# Nanobody substitutions against an ABM domain-containing protein

The target, an ABM domain-containing protein from Rhodobacterales: MGVIHLTGTLRCAPDQQQNVRDALPDHIALTRAEPGCLEFEVVETAPGLFAVSELFSDQAAFDAHQTRTRASAWFAVSEGMVREYKITTV

The starting nanobody: QVQLQESGGGLVQAGGSLRLSCAASERVFGFKTTGWYRQAPGKEREFVATILEVGITIYADSVKGRFTISRDNAKNTVYLQMNSLKPEDTAVYYCAAKILGDGYRPRYWGQGTQVTVSS

Computed backbone of the complex, before any changes:
């Protein structure tokens, strides 16, 4: 049973930056409240470039997170972002 | 009351090095992140580097390879080692921290320490 570690970046177009910033607090709060979420951090490292670090207790928790996220307001706001993620089991 | 206290700023020639420190002034609380932002005169405050509770480090592209963030858990102190300094690095450097329950922006901020890099 391994912890799922996701790291990576999200990049959004200049005209979407404020919409993304406005949506992030609720997305972070909802994610941190999910069963099995051990770590969920987002840092804007340059305008429109966001670094993410996520830890989930097991694959089931990670899958549930992805399911909730795809049904969330965050998914709609973030749909046009370019994502570069790496997922490992630790 | 928790305060973040920066130290280590100063005047240095281009190409030189400085190490900044950030410590809590009284009680130490568990932080989700502790990191550094900087603000040059007339500009918006910008992200520099942060270290997450789990030890992962994140840097702004402008400082990658030159700056290193580290943490001494026994001292509850976070360090920013700044090497190969450029005049563009001149700014007030702020320590900032998130705690449990904070969103994507830090809650606690230090008063800042001046770093001046002469050409």
């Amino acid at each position: 049973m391994g912890v799922i570690h996701l790291t990576g970046t999200l990049r959004c177009a200049p005209d979407q930056q404020q919409n993304v910033r406005d949506a992030l607090p609720d997305h972070i709060a909802l994610t941190r409240a999910e069963p099995g979420c051990l770590e969920f951090e987002v840092v804007e490292t340059a305008p429109g470039l966001f670094a993410v670090s996520e830890l989930f207790s097991d694959q089931a928790a990670f899958d549930a997170h992805q399911t909730r996220t795809r049904a969330s307001a965050w998914f709609a706001v973030s749909e046009g972002m370019v994502r570069e993620y790496k997922i490992t089991t630790v | 009351q928790v305060q973040l206290q920066e130290s280590g700023g100063g005047l240095v020639q281009a190409g030189g090095s400085l190490r900044l420190s950030c410590a809590a002034s009284e009680r130490v609380f568990g932080f989700k992140t502790t990191g550094w932002y900087r603000q040059a005169p007339g500009k918006e405050r910008e992200f520099v580097a942060t270290i997450l509770e789990v030890g992962i480090t994140i840097y702004a592209d402008s400082v990658k390879g030159r700056f290193t963030i580290s943490r001494d858990n026994a001292k509850n102190t976070v360090y920013l080692q700044m090497n190969s300094l450029k005049p563009e690095d001149t700014a007030v450097y702020y320590c900032a921290a998130k705690i449990l329950g904070d969103g994507y922006r830090p809650r606690y901020w230090g008063q800042g320490t001046q770093v001046t890099v002469s050409s």

The site combines target strands, which carry H5, E39, E41 through T45, F50 and A51, with a helical stretch bearing R21, L24, P25, I28 and R32. Numbering is sequential along each chain and follows no antibody scheme. All structures and binding effects described here are computed, and none has been measured in a laboratory.

## D102→G

What happens when D102, in the binder's CDR3 loop, becomes glycine?

Prediction: The substitution is predicted to be strongly deleterious. D102 only grazes target R32, and the variant has no reliable modelled pose. So slight a contact explains little, though lost charge attraction or a looser loop may contribute.

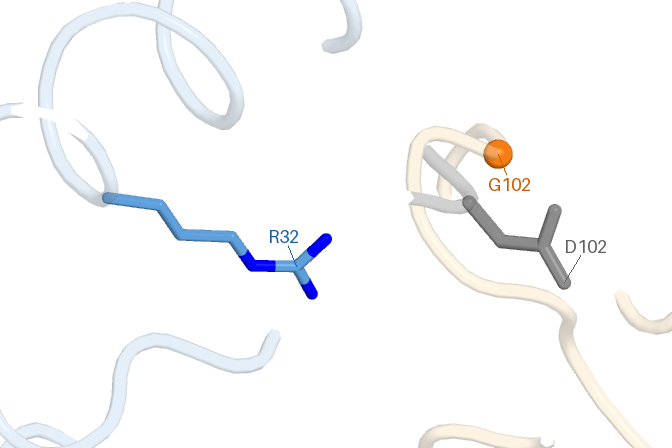
D102→G beside target R32, with the old side chain in gray, the new residue in orange and target residues in blue. Throughout, dashed lines are the polar contacts of just the one model drawn; the description keeps to bonds found in a majority of the models.

## I58→L

Does it matter whether CDR2 position 58 holds isoleucine or leucine?

Prediction: The leucine design is expected to be a weaker binder. I58 rests against target V43 and A51, while the variant cannot be placed with confidence. Both side chains are hydrophobic and equal in size, so branching probably matters on this patch.

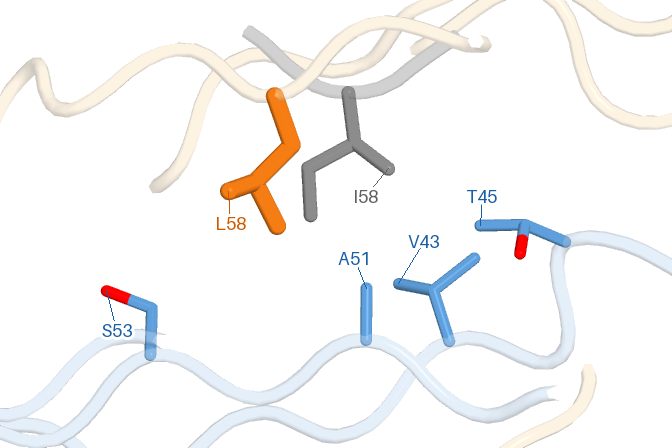
I58→L with target V43, T45, A51 and S53.

## K98→E

What does reversing the charge at CDR3 position 98 do?

Prediction: A much weaker binder is expected. K98 forms a salt bridge with target E41, although it also lies near the positive target R32. No dependable pose emerges with glutamate, which would presumably turn the attraction to E41 into repulsion.

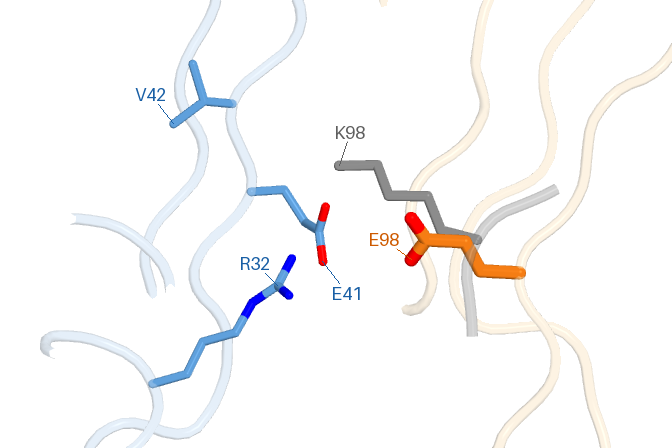
K98→E laid onto the earlier design's pose, with target R32, E41 and V42.

## Y104→D

How does aspartate compare with the tyrosine at CDR3 position 104?

Prediction: It is predicted to be deleterious. Y104 lies against target L24, E44 and F50, and the variant's placement is uncertain. A carboxylate probably sits poorly between two hydrophobic residues and another acid.

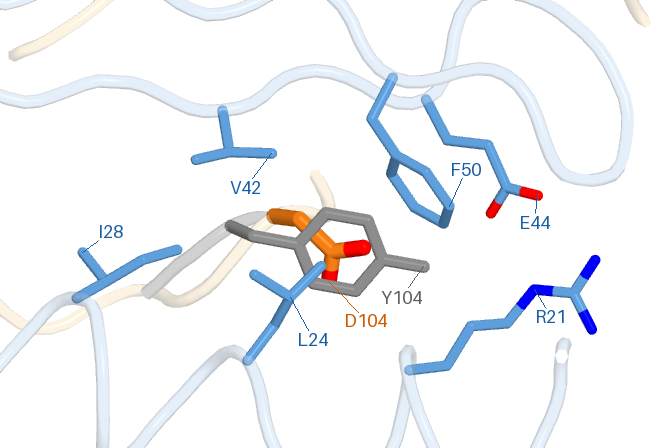
Y104→D with target residues including L24, E44 and F50.

## Y104→K

And what about lysine at the same position?

Prediction: This design is expected to be a much weaker binder than the start. No convincing pose replaces the tyrosine's packing. Lysine could in principle pair with target E44, but burying a charge beside target L24 and F50 may cost more.

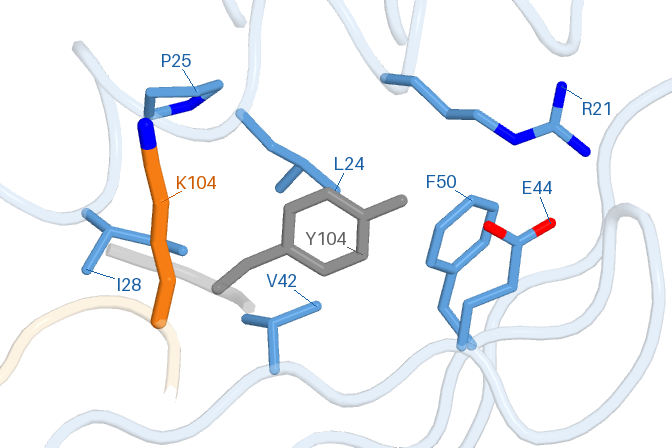
Y104→K with target residues including R21, L24, E44 and F50.

## G101→Q

What follows from giving CDR3 position 101 a glutamine side chain?

Prediction: The effect is predicted to be deleterious. G101 scarcely reaches target R32, and the variant has no trustworthy pose. The contacts offer no clear cause, but the loop may need the backbone freedom of glycine.

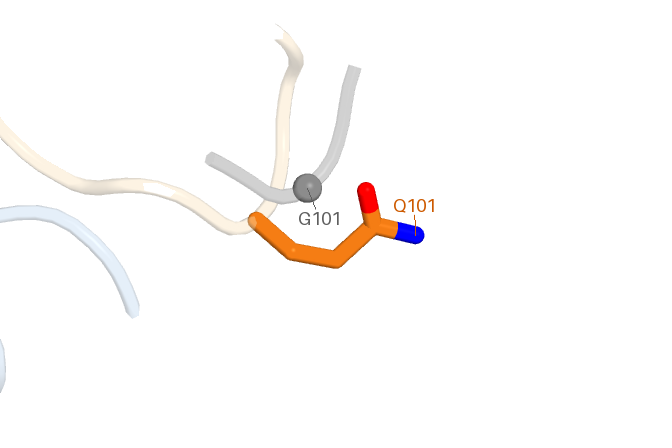
G101→Q, with no target residue close enough to be drawn.

## K98→L

How does the design fare with an uncharged leucine at position 98?

Prediction: It is expected to be a much weaker binder. Its pose is unresolved, but leucine would remove both the repulsion from target R32 and the salt bridge to target E41. Together with K98→E, this suggests that the bridge outweighs the repulsion.

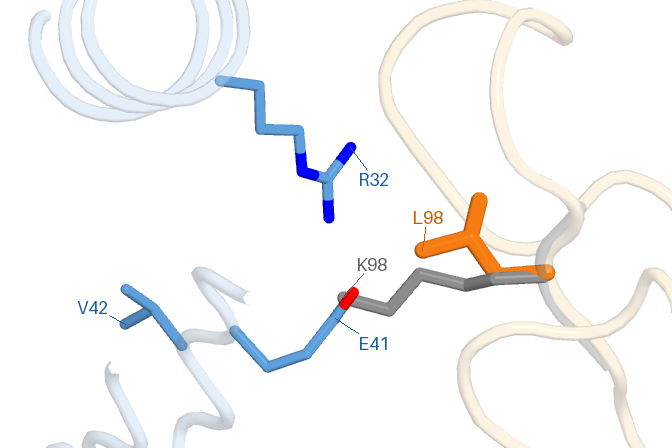
K98→L laid onto the earlier design's pose, with target R32, E41 and V42.

## K32→N

What if the binder's K32, in CDR1, becomes asparagine?

Prediction: A strongly deleterious effect is predicted. K32 makes only marginal contact with target E39 and E41, and the variant cannot be reliably positioned. Charges attract at a distance, so the lysine may complement these acids without close packing.

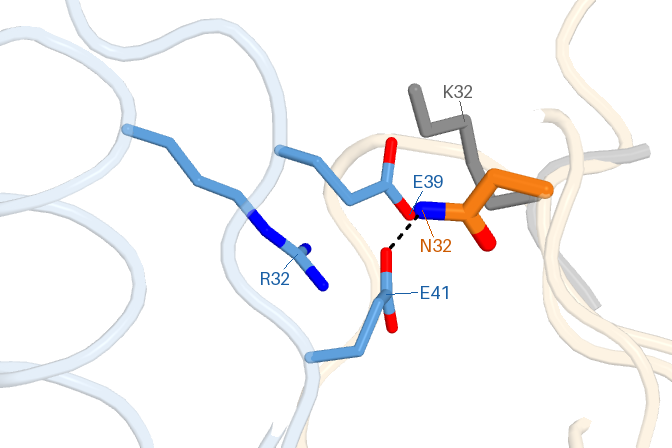
K32→N with target R32, E39 and E41.

## Y104→T

What does threonine do in place of the binder's Y104?

Prediction: It is predicted to be neutral, and the start remains the best design so far. T104 keeps the contacts with target L24 and F50 and trades E44 for V42. The aromatic ring appears dispensable when its replacement is uncharged.

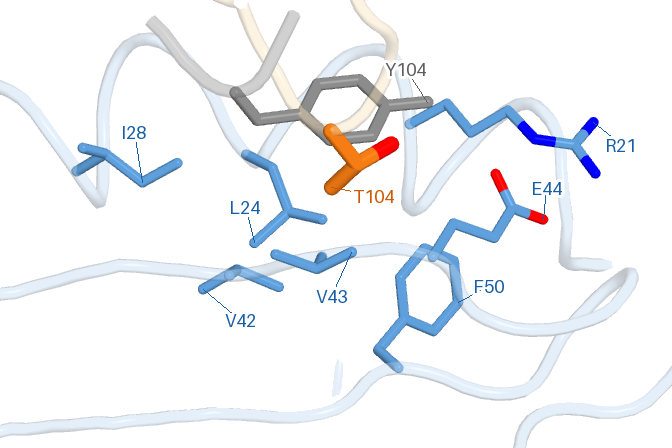
Y104→T with target residues including L24, V42, E44 and F50.

## Y104→A

What happens when that side chain shrinks to a methyl group?

Prediction: The substitution is predicted to be strongly beneficial and is carried forward. Where tyrosine meets target L24, E44 and F50, A104 nestles against V42, V43, E44 and F50, and its backbone hydrogen-bonds to the backbone of E44. The small side chain probably lets CDR3 approach the target strand closely enough to pair with it.

Elsewhere, binder R105 gains packing against target R21, binder K98 is no longer close to the positive target R32, and binder I56 loses contact with target H5.

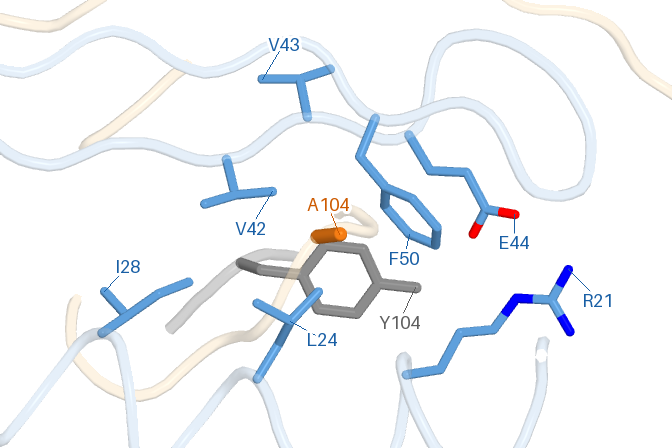
Y104→A with target residues including L24, V42, V43, E44 and F50.

## R105→Q

With A104 in place, what does glutamine do at the next CDR3 position?

Prediction: The effect is predicted to be neutral, so R105 stays. Arginine contacts target R21 and E44, forming a salt bridge with E44 while facing the like charge of R21. Glutamine simply hydrogen-bonds to E44. Relief from repulsion may offset the lost bridge and packing.

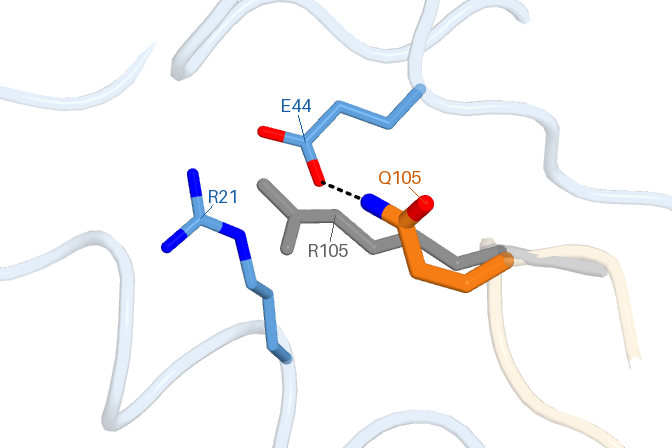
R105→Q with target R21 and E44.

## G103→Y

How does a tyrosine at CDR3 position 103 affect the design?

Prediction: The design is expected to be a weaker binder than the best design so far. G103 skims the target's helix and strand, whereas tyrosine leans on helical P25, I28 and A29. Binder V54 and I56 also gain contacts with target L55 and H5, respectively.

However, binder K98 loses a hydrogen bond to the backbone of target V42, binder A104 loses its packing on V42, and binder K32 parts from target R32. The ring may gain the helix at the price of prying CDR3 from the strand.

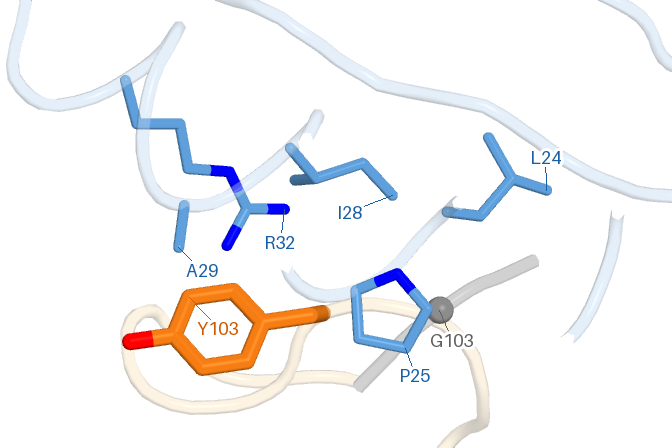
G103→Y with target L24, P25, I28, A29 and R32.

## R105→G

What if binder position 105 has no side chain at all?

Prediction: The substitution is predicted to be strongly deleterious. Glycine cannot reproduce arginine's side-chain contacts with target R21 and E44, and no reliable pose is found. Since glutamine is tolerated, the cause is more likely lost polar contact or added flexibility than lost charge.

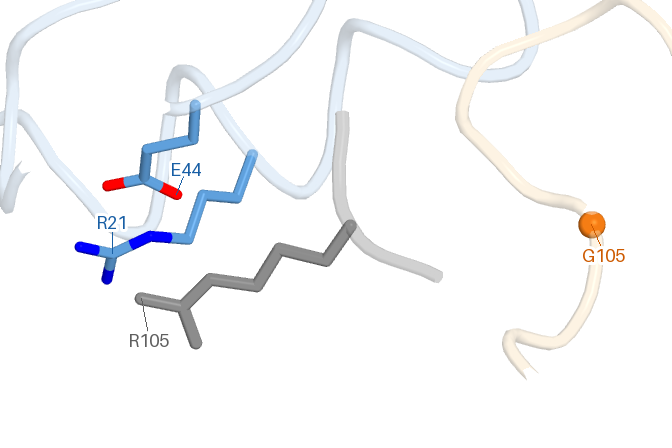
R105→G laid onto the earlier design's pose, with target R21 and E44.

## T50→E

What is the effect of glutamate at CDR2 position 50?

Prediction: A much weaker binder is expected. In the best design so far, T50 sits against target V43, while the variant's pose is uncertain. A longer, charged side chain probably fits badly against this hydrophobic residue.

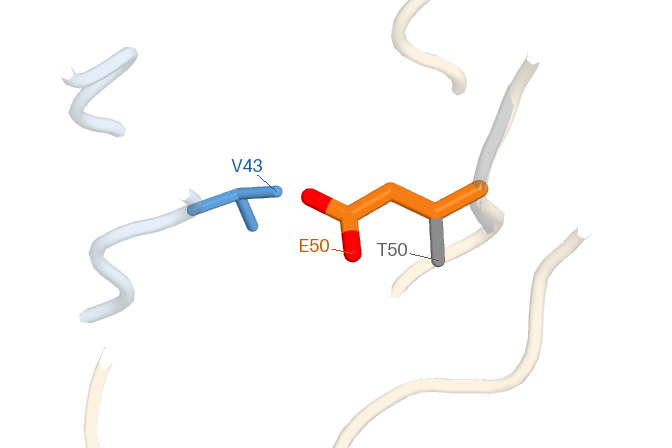
T50→E laid onto the earlier design's pose, with target V43.

## G101→D

How does aspartate fare at binder position 101?

Prediction: It is predicted to be strongly deleterious. Glycine brushes target P25 and R32, and aspartate adds only a faint contact with A29, which does not explain the result. As with glutamine, the loop's shape may favor glycine.

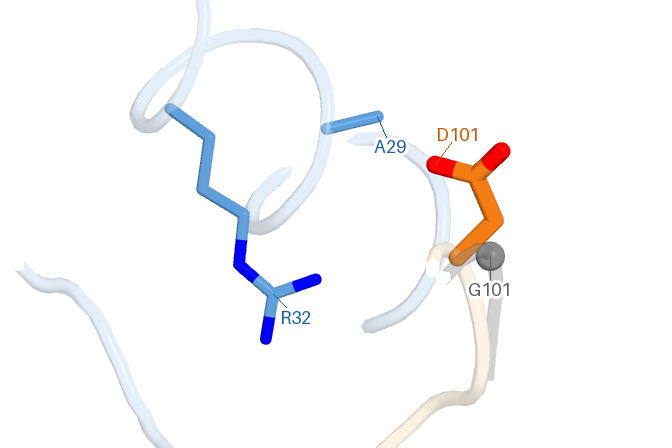
G101→D with target A29 and R32.

## T50→K

What about a positive charge at binder position 50?

Prediction: This design is expected to be a much weaker binder. It has no dependable pose to compare with threonine's packing on target V43. Both charges fare poorly, which points to limited room or the cost of burying either one.

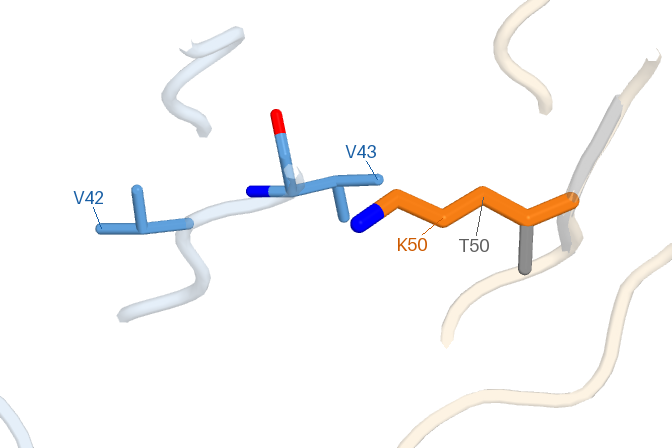
T50→K laid onto the earlier design's pose, with target V42 and V43.

## L100→A

What comes of trimming L100, in CDR3, to alanine?

Prediction: The substitution is predicted to be beneficial and joins Y104→A in the best design so far. Leucine and alanine both merely graze target R32, so the contacts do not account for the gain. Shedding a little-used hydrophobic side chain may help the loop settle.

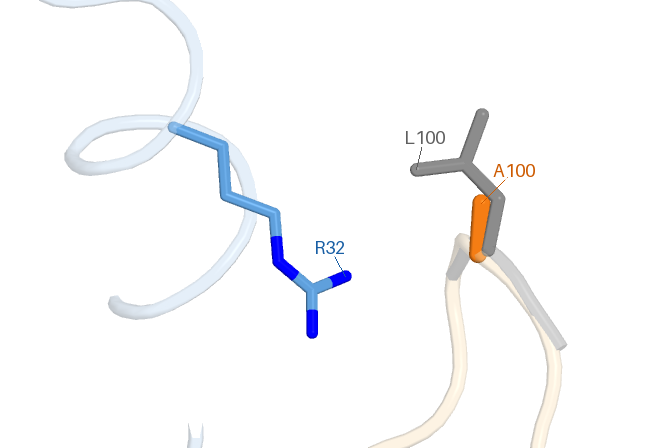
L100→A with target R32.

## T33→V

Does exchanging threonine for the similarly shaped valine at CDR1 position 33 matter?

Prediction: The exchange is predicted to be strongly deleterious, so T33 stays. Both residues lie against target E41. Binder V54 and R105 gain packing on target L55 and E44, respectively, while framework F47 loses target V43. That loss may matter, as may putting a methyl group in place of a hydroxyl beside an acid.

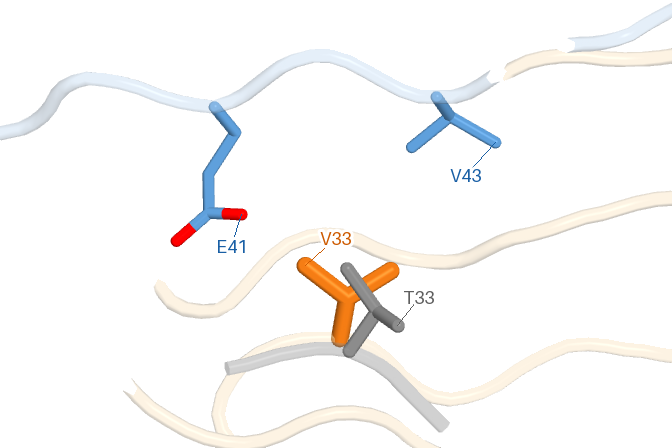
T33→V with target E41 and V43.

## L100→A/Y104→A

The best design overall carries L100→A/Y104→A and is expected to be a much stronger binder than the start. Its interface is modelled with moderate confidence.

Its sequence: QVQLQESGGGLVQAGGSLRLSCAASERVFGFKTTGWYRQAPGKEREFVATILEVGITIYADSVKGRFTISRDNAKNTVYLQMNSLKPEDTAVYYCAAKIAGDGARPRYWGQGTQVTVSS

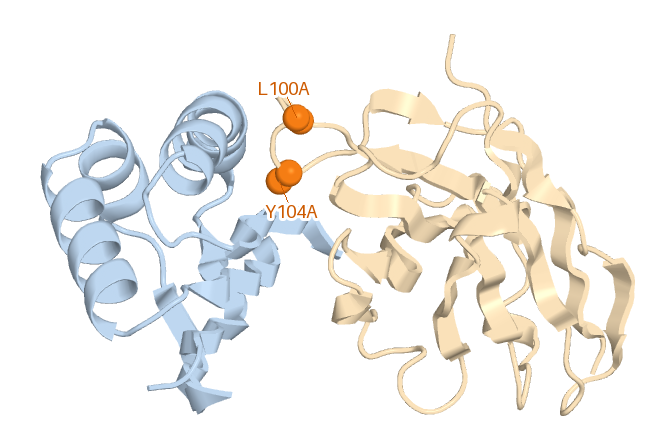
The whole final complex, with the target in pale blue, the binder in pale orange and the side chains of L100→A/Y104→A as orange spheres.

## What does this target want from a binder?

The predictions favor a CDR3 that lies close along the target strand from V42 to E44. Position 104 does best with a small, uncharged side chain: alanine packs there and on target F50 while allowing a backbone hydrogen bond. Nearby, the models prefer alanine to leucine at 100, glycine at 101 and 103, and aspartate to glycine at 102. Position 105 accepts a long polar side chain, arginine or glutamine. Its salt bridge appears optional and is absent from the final model.

Around target E39 and E41, the predictions favor positive and polar partners: binder K98 for its salt bridge, with K32 and T33 alongside. Target V43 is covered by binder F47, T50 and I58, and the beta-branched residues at 50 and 58 outrank the replacements tried.

The predictions argue against charges at binder positions 50 and 104, losing the lysine at 32 or 98, and adding side chains at 101 or 103. Even conservative substitutions such as I58→L and T33→V are expected to weaken binding.